How can an antibody grip a surface where greasy side chains alternate with charged and polar ones? Hydrophobic groups need close cover, while polar groups need new partners for any water they give up. That was the problem posed by a patch of helices and loops on a bacterial YCII-related domain-containing protein. Every complex described here was modeled, and every outcome is a prediction drawn from those models rather than a measurement.

The target sequence was: MMVMFFMELTYKKPISVVEAALPLHNQYLDRNYKLGNFIFSGRKDPHNGGVILANVADLKDLENIYHEDPFFRQGIADYKILNFTPTKMNDVFAQIPLR

The starting antibody Fv was: VH: QVQLVQSGAEVKKPGSSVKVSCKASGGTLSKNIVSWVRQAPGQGLEWMGWILAVLRMTNYAQKFQGRVIITADESSNTAYMELNSLKSEDTAVYYCAKNSTAYDESSGFYHDVGMAIWGQGTMVTVSS VL: DIVLTQTPLSLPVSLGDQASISCRSSQSLLLSNGNTNLHWYLQKPGQSPKLLIYKVSNRFSGVPDRFSGSGSGTDFTLKISRVEAEDLGVYFCSQLSVPLQITFGAGTKLELK

In silico complex, binder last:
């Protein structure tokens, strides 16, 4: 049975601190896209954080991943984790190999 | 019904670049993974990377990271592969290939069936 | 990197023979959702590759039922029950892994004795 994680980030530092760390955060995102751990990410509206859809098999692996996030290591964001099982998807997403 | 037609053969000097095109007819290219695969003379198949244009996703084989750029132009229904800093070892036939999906009635899901549609290949020769 | 090892590299046959081609993966291809993205392609001389079998055992549209695929984990087999002239060529296995990488076996040439 396939499981996925939705990660919601909520900033707890001023936007100027977020912006200063953003280049390193983007490198972290890029690495995890290439590893197949992240499917998409985006900014929340209103912009007080972001969301990441993770293709990771269990919570232990997910924790190891987001503990490497510069936003986590610098205490910039809180993380809220939602575990769910996809029951439907369209044909575009079906082409992406998911764990 | 989808067909992929690639640009013609090219002869290149070492250190130059090549850009091969792959035009689809009979269907939209941007909603499917398009891979580039090469085959050196007498050798096997070597995957280079893929693009899924509608999601703005690309992925490259580690060997080609930094030398290959895969793009798509939705208005012309064409994918491109650009390989830079050519070496004689890059002499090969370059194929584009498009994934297809199938609907599975028992699960209610679409699933990927792999590289179902291939272009005719483009010979790229790199010689001094 | 996942390595696919095909055996044999050359398989001489007579028409009407049964043929069997092996593909062994350096690590399990079984995903947590139960899927295995192991595919088989045929490349006839002077032609582009063509998809034969997807996800271990599923014949692609238009592929004759004399082709069958089987296996799990690391060991996979393509069988042709009665070889015909149109089946001659090079057979490749491939895998699609997370993180979104594709590799091919080196190929097995099916040729007349």
């Amino acid at each position: 049975m396939m499981v996925m994680f939705f990660m919601e980030l909520t900033y707890k530092k001023p936007i100027s601190v977020v912006e200063a760390a953003l280049p390193l955060h983007n490198q972290y995102l890029d690495r995890n896209y290439k590893l197949g751990n992240f499917i998409f990410s985006g900014r929340k509206d209103p912009h007080n954080g972001g969301v990441i859809l993770a293709n990771v098999a269990d919570l232990k692996d997910l924790e190891n991943i987001y503990h490497e996030d510069p936003f986590f290591r610098q205490g910039i964001a809180d993380y809220k984790i939602l575990n769910f099982t996809p029951t439907k998807m369209n044909d575009v997403f079906a082409q992406i190999p998911l764990r | 019904q989808v067909q992929l037609v690639q640009s013609g053969a090219e002869v290149k000097k070492p250190g130059s670049s090549v850009k091969v095109s792959c035009k689809a007819s009979g269907g939209t290219l941007s909603k499917n993974i398009v891979s580039w695969v090469r085959q050196a003379p007498g050798q096997g198949l070597e995957w280079m990377g893929w693009i899924l244009a509608v999601l703005r996703m690309t992925n490259y084989a580690q060997k080609f990271q930094g030398r290959v750029i895969i793009t798509a132009d939705e208005s012309s229904n064409t994918a491109y592969m650009e390989l830079n800093s050519l070496k004689s070892e890059d002499t090969a036939v370059y194929y584009c290939a498009k994934n297809s999906t199938a609907y599975d009635e028992s699960s209610g899901f679409y699933h990927d069936v792999g590289m179902a549609i291939w272009g005719q290949g483009t010979m790229v020769t790199v010689s001094s | 990197d996942i390595v696919l090892t095909q055996t044999p590299l050359s398989l001489p046959v007579s028409l009407g023979d049964q043929a069997s081609i092996s593909c062994r993966s350096s690590q399990s291809l079984l995903l947590s959702n139960g899927n295995t993205n192991l595919h088989w392609y045929l490349q006839k001389p002077g032609q582009s590759p063509k998809l034969l079998i997807y996800k271990v055992s599923n014949r692609f549209s238009g592929v004759p039922d004399r082709f069958s695929g089987s296996g799990s984990g690391t060991d996979f087999t393509l069988k042709i029950s009665r070889v015909e002239a149109e089946d001659l060529g090079v057979y490749f296995c491939s895998q699609l892994s997370v993180p979104l990488q594709i590799t091919f076996g080196a190929g097995t040439k099916l040729e007349l004795k």

Numbering runs sequentially along each chain, not by an antibody scheme. Antibody residues are always marked heavy or light, and unmarked residues belong to the target. Each trial was compared with the parent sequence, the best design up to that point.

The first trial combined light S32R, S97I and L100R, and computed binding stayed about level. In CDR-L1, light Ser32 had hydrogen-bonded to the backbone of Arg99; the arginine made main-chain bonds with Met1 and Arg99 and lay against Ala57. In CDR-L3, light Arg100 left Pro97 for Lys34, and light Ile97 only grazed the target. Gains and losses may have canceled, and the starting sequence remained the parent.

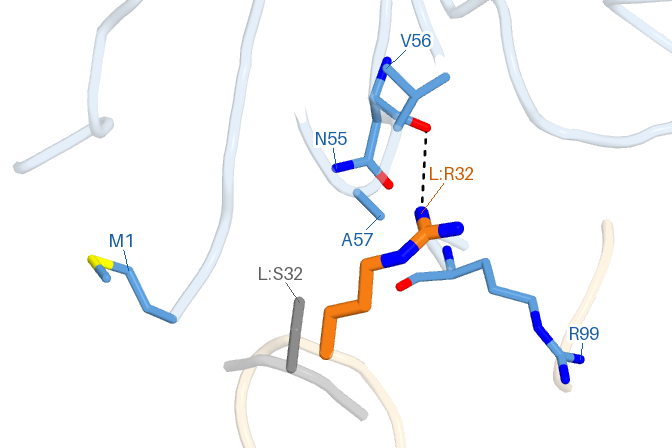
Light S32R near Met1, Ala57 and Arg99, with the old side chain gray, the new one orange and target residues blue. Throughout, dashed lines are the polar contacts of just the one model drawn; a bond that most other predictions lack is treated as absent in the text.

The second trial paired heavy I33K with light S32R and L100R. Computed binding went up, and this became the parent sequence. Heavy Lys33, in CDR-H1, kept the isoleucine's contacts with Gln95 and added a hydrogen bond to its backbone, something a hydrocarbon side chain cannot offer. Light Arg32 again reached Met1, Ala57 and Arg99, while light Arg100 now stayed on Pro97. The lysine plausibly helped, but light S97I was also absent this time, so its effect was not isolated.

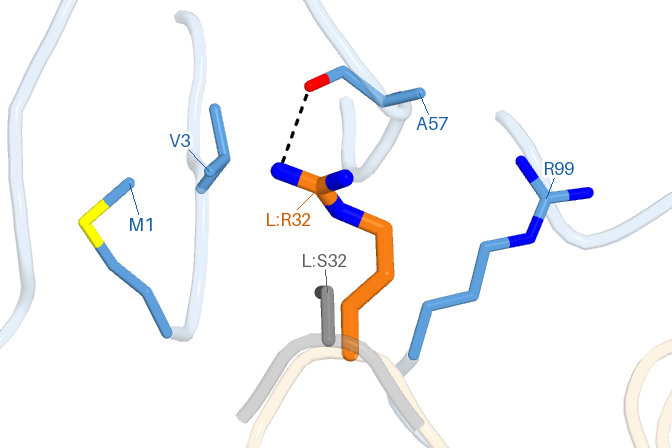
Light S32R beside Met1, Val3, Ala57 and Arg99.

With heavy L55I, heavy N99S and light L96W, computed binding went down. Heavy Leu55, in CDR-H2, had covered Val92, Phe93 and Ile96, whereas isoleucine, which branches nearer the backbone, reached only Ile96. Light Trp96 lost the leucine's hold on Pro97, and heavy position 99 stayed marginal. Hydrophobic character alone was apparently no substitute for shape.

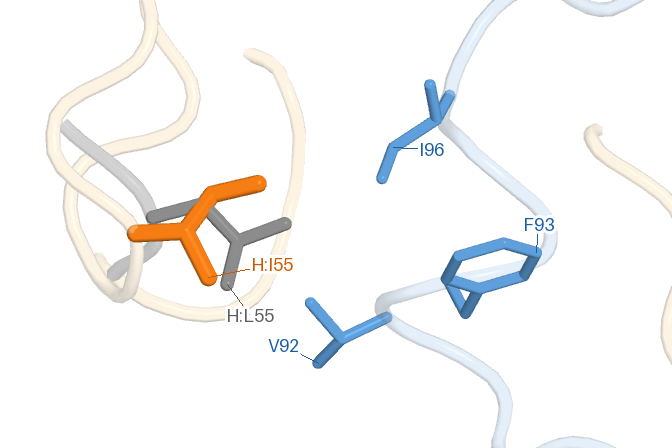
Heavy L55I with Val92, Phe93 and Ile96.

Heavy K31M, Y110N and D112V lowered computed binding sharply. In the parent, heavy Lys31 had touched Val92 and made a backbone hydrogen bond to Gln95, while in CDR-H3 heavy Tyr110 had rested on Asp91 and heavy Asp112 on Gln95. The variant could not be placed reliably, so its contacts were unknown, but all three mutations changed the chemistry facing this one short stretch.

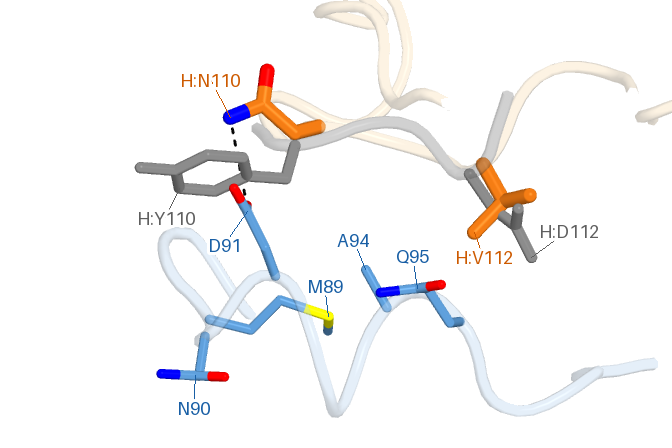
Heavy Y110N and D112V near Asn90, Asp91 and Gln95.

Computed binding also fell with heavy N32T, T101S and F109M. Heavy Thr32 came closer to Gln95, and heavy Ser101 replaced the threonine's packing with hydrogen bonds to Gln95 and the Asp91 backbone. However, heavy Phe109 had spanned Pro86 through Met89, and methionine kept only Thr87 and Met89. Heavy Leu52 also slipped off Val92, and heavy Leu55 off Phe93. The new hydrogen bonds seemingly did not repay the lost packing.

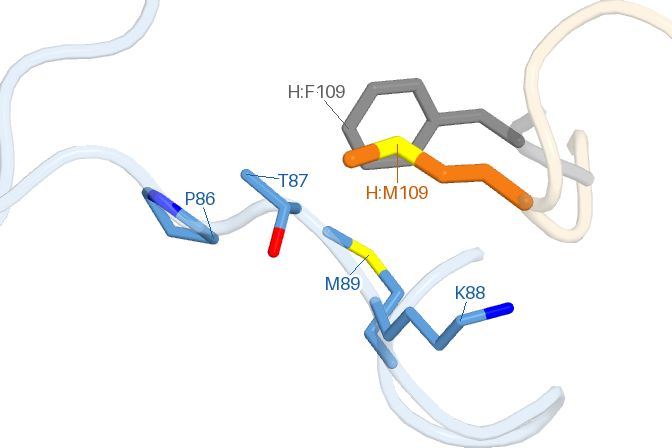
Heavy F109M along Pro86, Thr87, Lys88 and Met89.

The next trial, heavy L52P with light L96Y and R100F, brought a steep drop in computed binding and no trustworthy complex. Heavy Leu52 had sat on Val92, and light Leu96 and light Arg100 on Pro97. Proline may have distorted CDR-H2, or the two aromatic rings may have crowded Pro97.

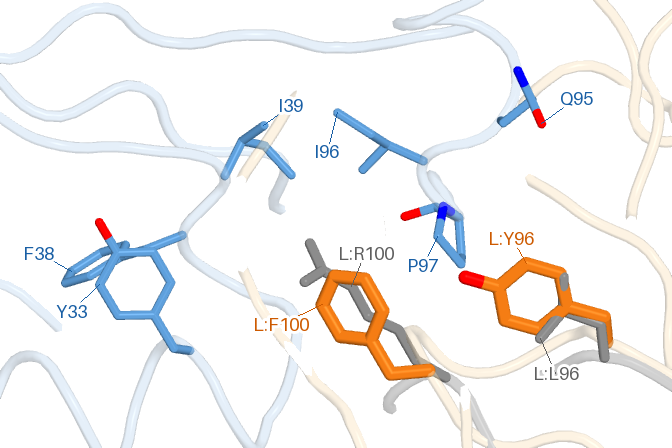
Light R100F and L96Y, laid onto the parent's pose, near Phe38, Ile96 and Pro97.

Light N33E, V98Y and P99T raised computed binding and were carried forward. Light Asn33 had simply leaned on Met2; the glutamate lay against Met1 and hydrogen-bonded to the backbones of Met1 and Met2. A carboxylate suits the exposed NH groups at the start of a chain, which may explain the gain. Light Tyr98 and light Thr99 kept their predecessors' partners, Arg99 and Leu35, though their share could not be separated out.

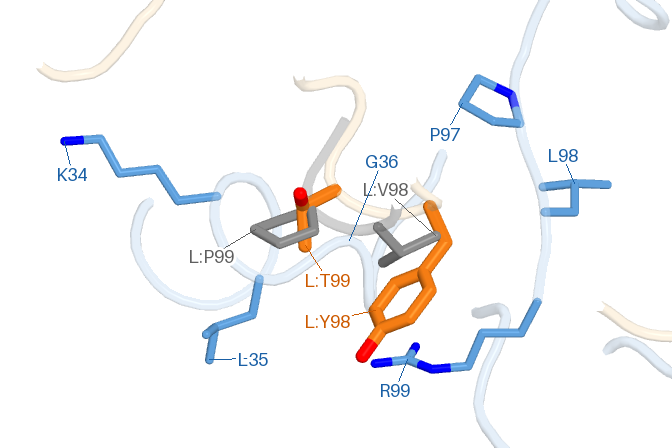
Light V98Y and P99T near Leu35, Pro97, Leu98 and Arg99.

Heavy F109L and Y110S with light R32D sent computed binding far down, leaving the pose uncertain. The two heavy-chain rings had covered Thr87 through Asp91, and light Arg32 had stretched over Met1, Met2, Val3 and Arg99. Every replacement was smaller, so lost surface coverage was a likely cost.

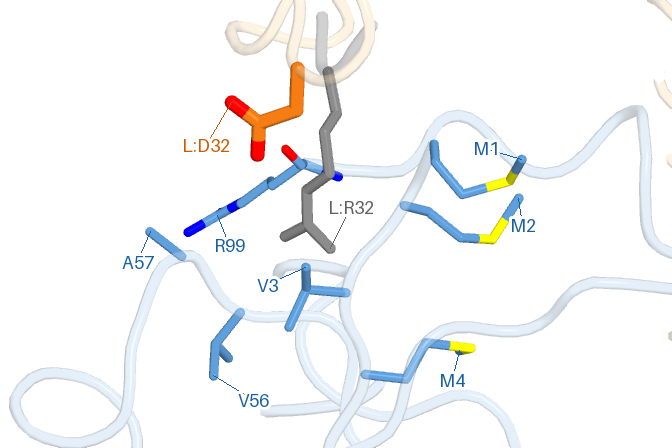
Light R32D near Met1, Met2, Val3 and Arg99.

A large fall in computed binding followed heavy V54F with light R32T and R100E, again without a dependable model. Heavy Val54 had touched Val92, where a ring might not fit, and threonine lacked the reach of light Arg32. In this parent, light Arg100 hydrogen-bonded to the Phe38 backbone, and glutamate could not act as a donor in its place.

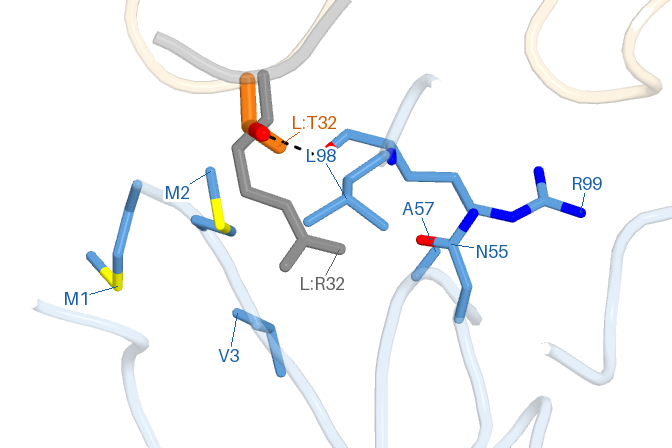
Light R32T near Met1, Met2, Val3 and Arg99.

For heavy L55G with light E33Y and R100K, computed binding was much lower and the placement unresolved. Glycine removed the side chain covering Val92 and Phe93, and tyrosine removed the carboxylate at Met1 and Met2. Lysine preserved the charge of light Arg100, but whether it could have served alone remained untested.

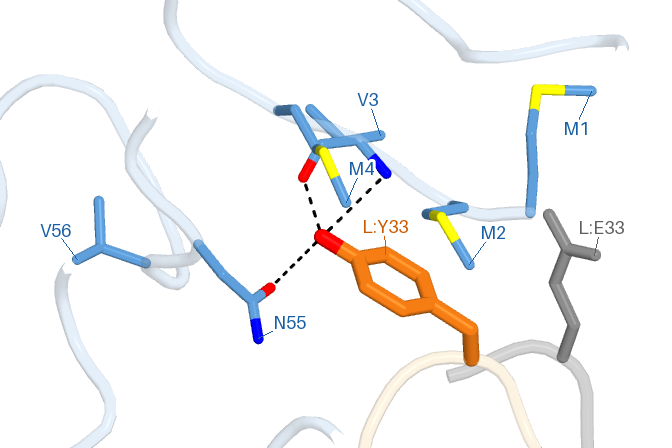
Light E33Y beside Met1, Met2 and Val3.

Heavy L52G and D112E with light S97V cut computed binding heavily, and no convincing pose emerged. Heavy position 52 lost the side chain that met Val92, and the acid beside Gln95 grew by one carbon. Light Ser97 had hardly touched Pro97, making the heavy mutations the likelier causes.

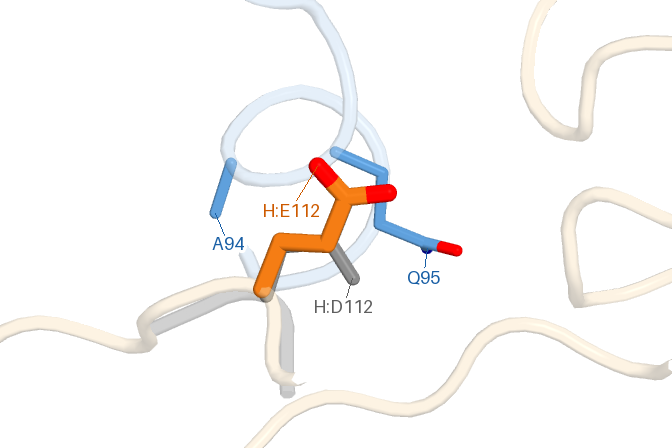
Heavy D112E, laid onto the parent's pose, beside Ala94 and Gln95.

Computed binding rose with light R32Y, S97I and Q101L, which gave the next parent sequence. Light Tyr32 kept the arginine's main-chain bond to Arg99 and its packing on Met2 and Arg99, exchanging Met1 and Val3 for Leu98. Light Tyr98 also settled onto Leu98, although light Glu33 lost its bond to Met2. Rings can cover both leucine and an arginine's flank, a possible source of the gain. Light Ile97 only brushed Pro97 and light Leu101 had no lasting contact, so any contribution from them was probably indirect.

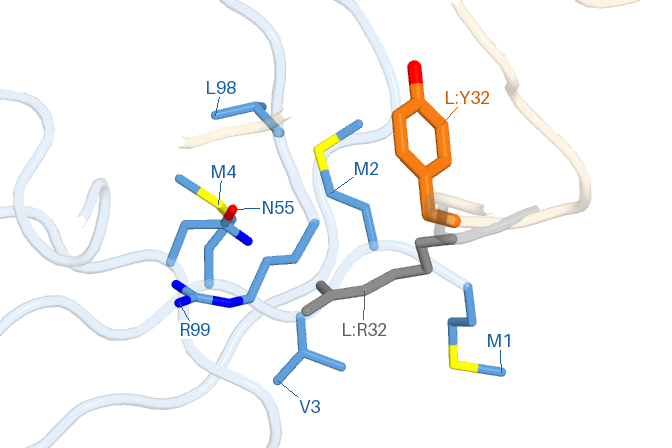
Light R32Y among Met1, Met2, Leu98 and Arg99.

Heavy N32L and L55M with light Y32E drove computed binding well down and yielded no reliable complex. Heavy Asn32 had only skimmed Gln95, but the other mutations removed the branched side chain on Val92 and Phe93 and the ring on Met2, Leu98 and Arg99. Glutamate might have been expected to suit Arg99, yet no benefit showed in this combination.

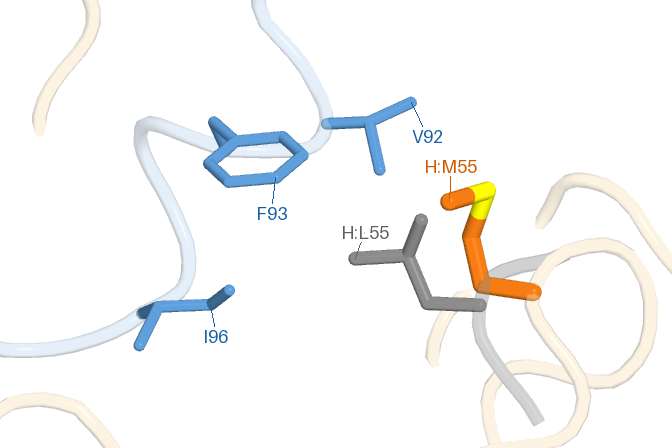
Heavy L55M, laid onto the parent's pose, near Val92, Phe93 and Ile96.

Under heavy K33I with light Y98V and R100G, computed binding dropped a long way. Heavy Ile33 gave up the lysine's hydrogen bond to the Gln95 backbone. Light Gly100 lost the bond to Phe38 and scarcely reached Pro97. Light Val98 still met Leu98 and Arg99 and added Gly36, so the missing hydrogen bonds offered the more direct explanation.

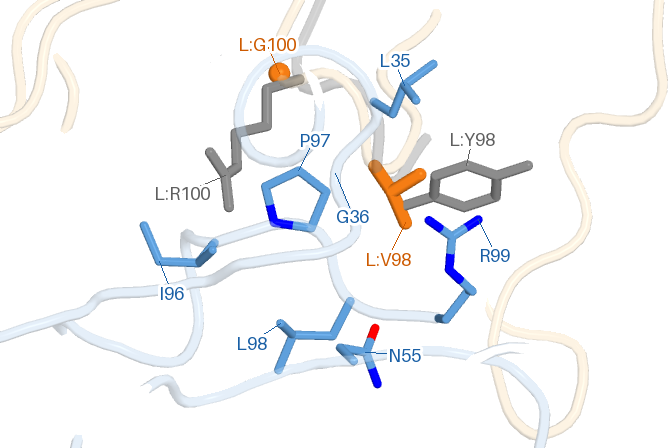
Light Y98V and R100G near Gly36, Pro97, Leu98 and Arg99.

Heavy V54N and L55F with light I97S reduced computed binding greatly, and the binding geometry was left in doubt. Heavy Val54 had packed against Val92, and heavy Leu55 against Val92 and Phe93. A polar amide and a bulky ring may have matched that patch poorly. Light Ile97 had little direct contact to lose.

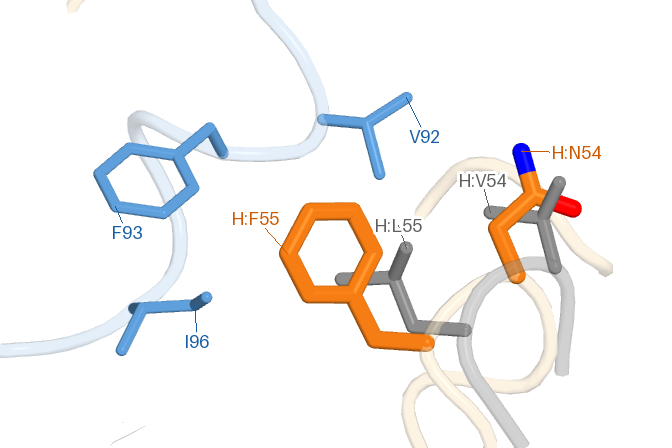
Heavy L55F and V54N facing Val92, Phe93 and Ile96.

Light Y32S, E33N and R100L restored three starting residues, and computed binding went down substantially. Light Ser32 hydrogen-bonded to the Arg99 backbone but lacked the ring's packing. Light Asn33 left Met1, and light Leu100 touched Ile96 and Pro97 without bonding to Phe38. Light Tyr98 gained a hydrogen bond to Arg99 but left Leu98, again suggesting that a new polar contact could not offset broader losses.

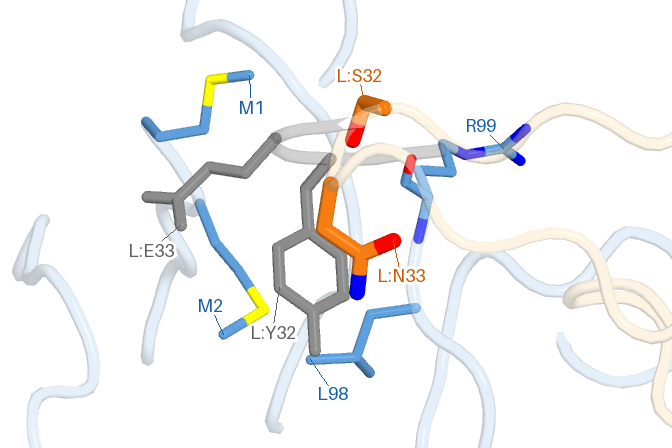
Light Y32S and E33N near Met1, Met2, Leu98 and Arg99.

Heavy L52I with light I97V and T99A produced a large decline in computed binding. Where heavy Leu52 had rested on Val92, isoleucine only grazed Val92, Gln95 and Ile96. Both light positions remained peripheral, though light Tyr98 lost Leu98 and heavy Leu55 gained Ile96. Branching may have mattered again, but these small shifts did not fully explain so large a fall.

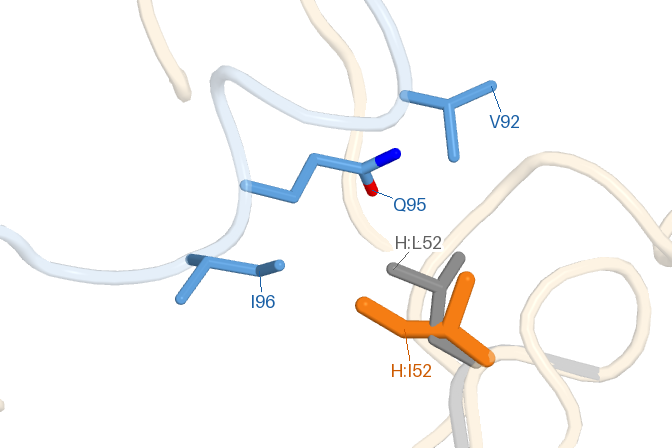
Heavy L52I near Val92, Gln95 and Ile96.

With light Y32R, Y98V and T99S, computed binding sank far below the parent's. Light Arg32 touched Val3 and Arg99 but lost the tyrosine's contacts with Met2 and Leu98 and its main-chain bond. Light Val98 kept Leu98 and Arg99, light Ser99 stayed marginal, and light Leu31 came off Arg99. Removing both rings probably loosened the hold on the target's tail.

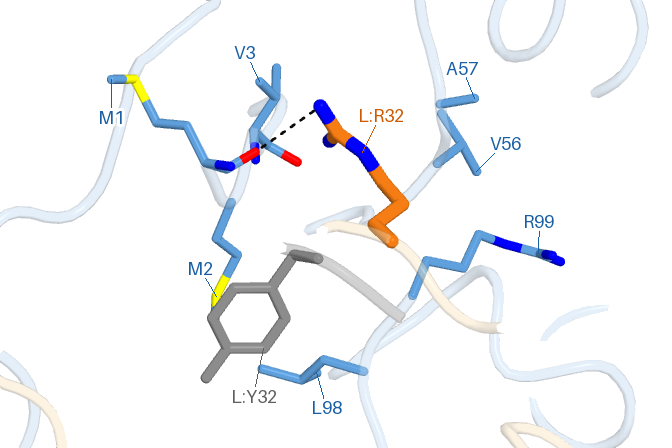
Light Y32R near Met2, Val3, Leu98 and Arg99.

The best design overall came from the twelfth trial and carried heavy I33K with light S32Y, N33E, S97I, V98Y, P99T, L100R and Q101L. Its computed binding was far above the starting antibody's, and its interface was predicted with confidence.

Its sequence was: VH: QVQLVQSGAEVKKPGSSVKVSCKASGGTLSKNKVSWVRQAPGQGLEWMGWILAVLRMTNYAQKFQGRVIITADESSNTAYMELNSLKSEDTAVYYCAKNSTAYDESSGFYHDVGMAIWGQGTMVTVSS VL: DIVLTQTPLSLPVSLGDQASISCRSSQSLLLYEGNTNLHWYLQKPGQSPKLLIYKVSNRFSGVPDRFSGSGSGTDFTLKISRVEAEDLGVYFCSQLIYTRLITFGAGTKLELK

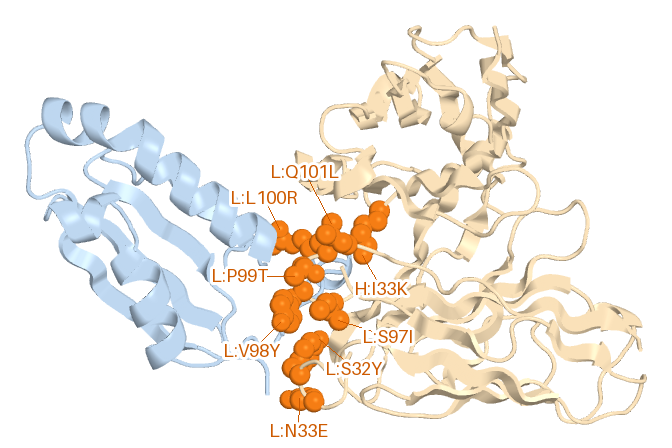
The whole final complex, with the target pale blue, the antibody pale orange and side chains that differ from the start as orange spheres.

Since mutations came in groups, the preferences at single positions remain inferences. On the heavy chain, the predictions favored aliphatic cover for Val92, Phe93 and Ile96, supplied by heavy Leu52, Val54, Leu55 and Met57. They favored polar company for Gln95 from heavy Lys31, Lys33, Thr101 and Asp112, and the rings of heavy Phe109 and Tyr110 along Thr87 to Asp91.

On the light chain, they favored aromatic side chains at positions 32 and 98 against Leu98 and Arg99, with light Glu33 beside Met1. Pro97 was best served by light Leu96 and light Arg100, the latter also bonding to the Phe38 backbone. The changes to avoid, by these predictions, were reshaping the CDR-H2 leucines even to isoleucine, shrinking the contact rings, placing an acid at light position 32, removing the hydrogen-bond donors at heavy 33 and light 100, and trading broad packing for isolated hydrogen bonds.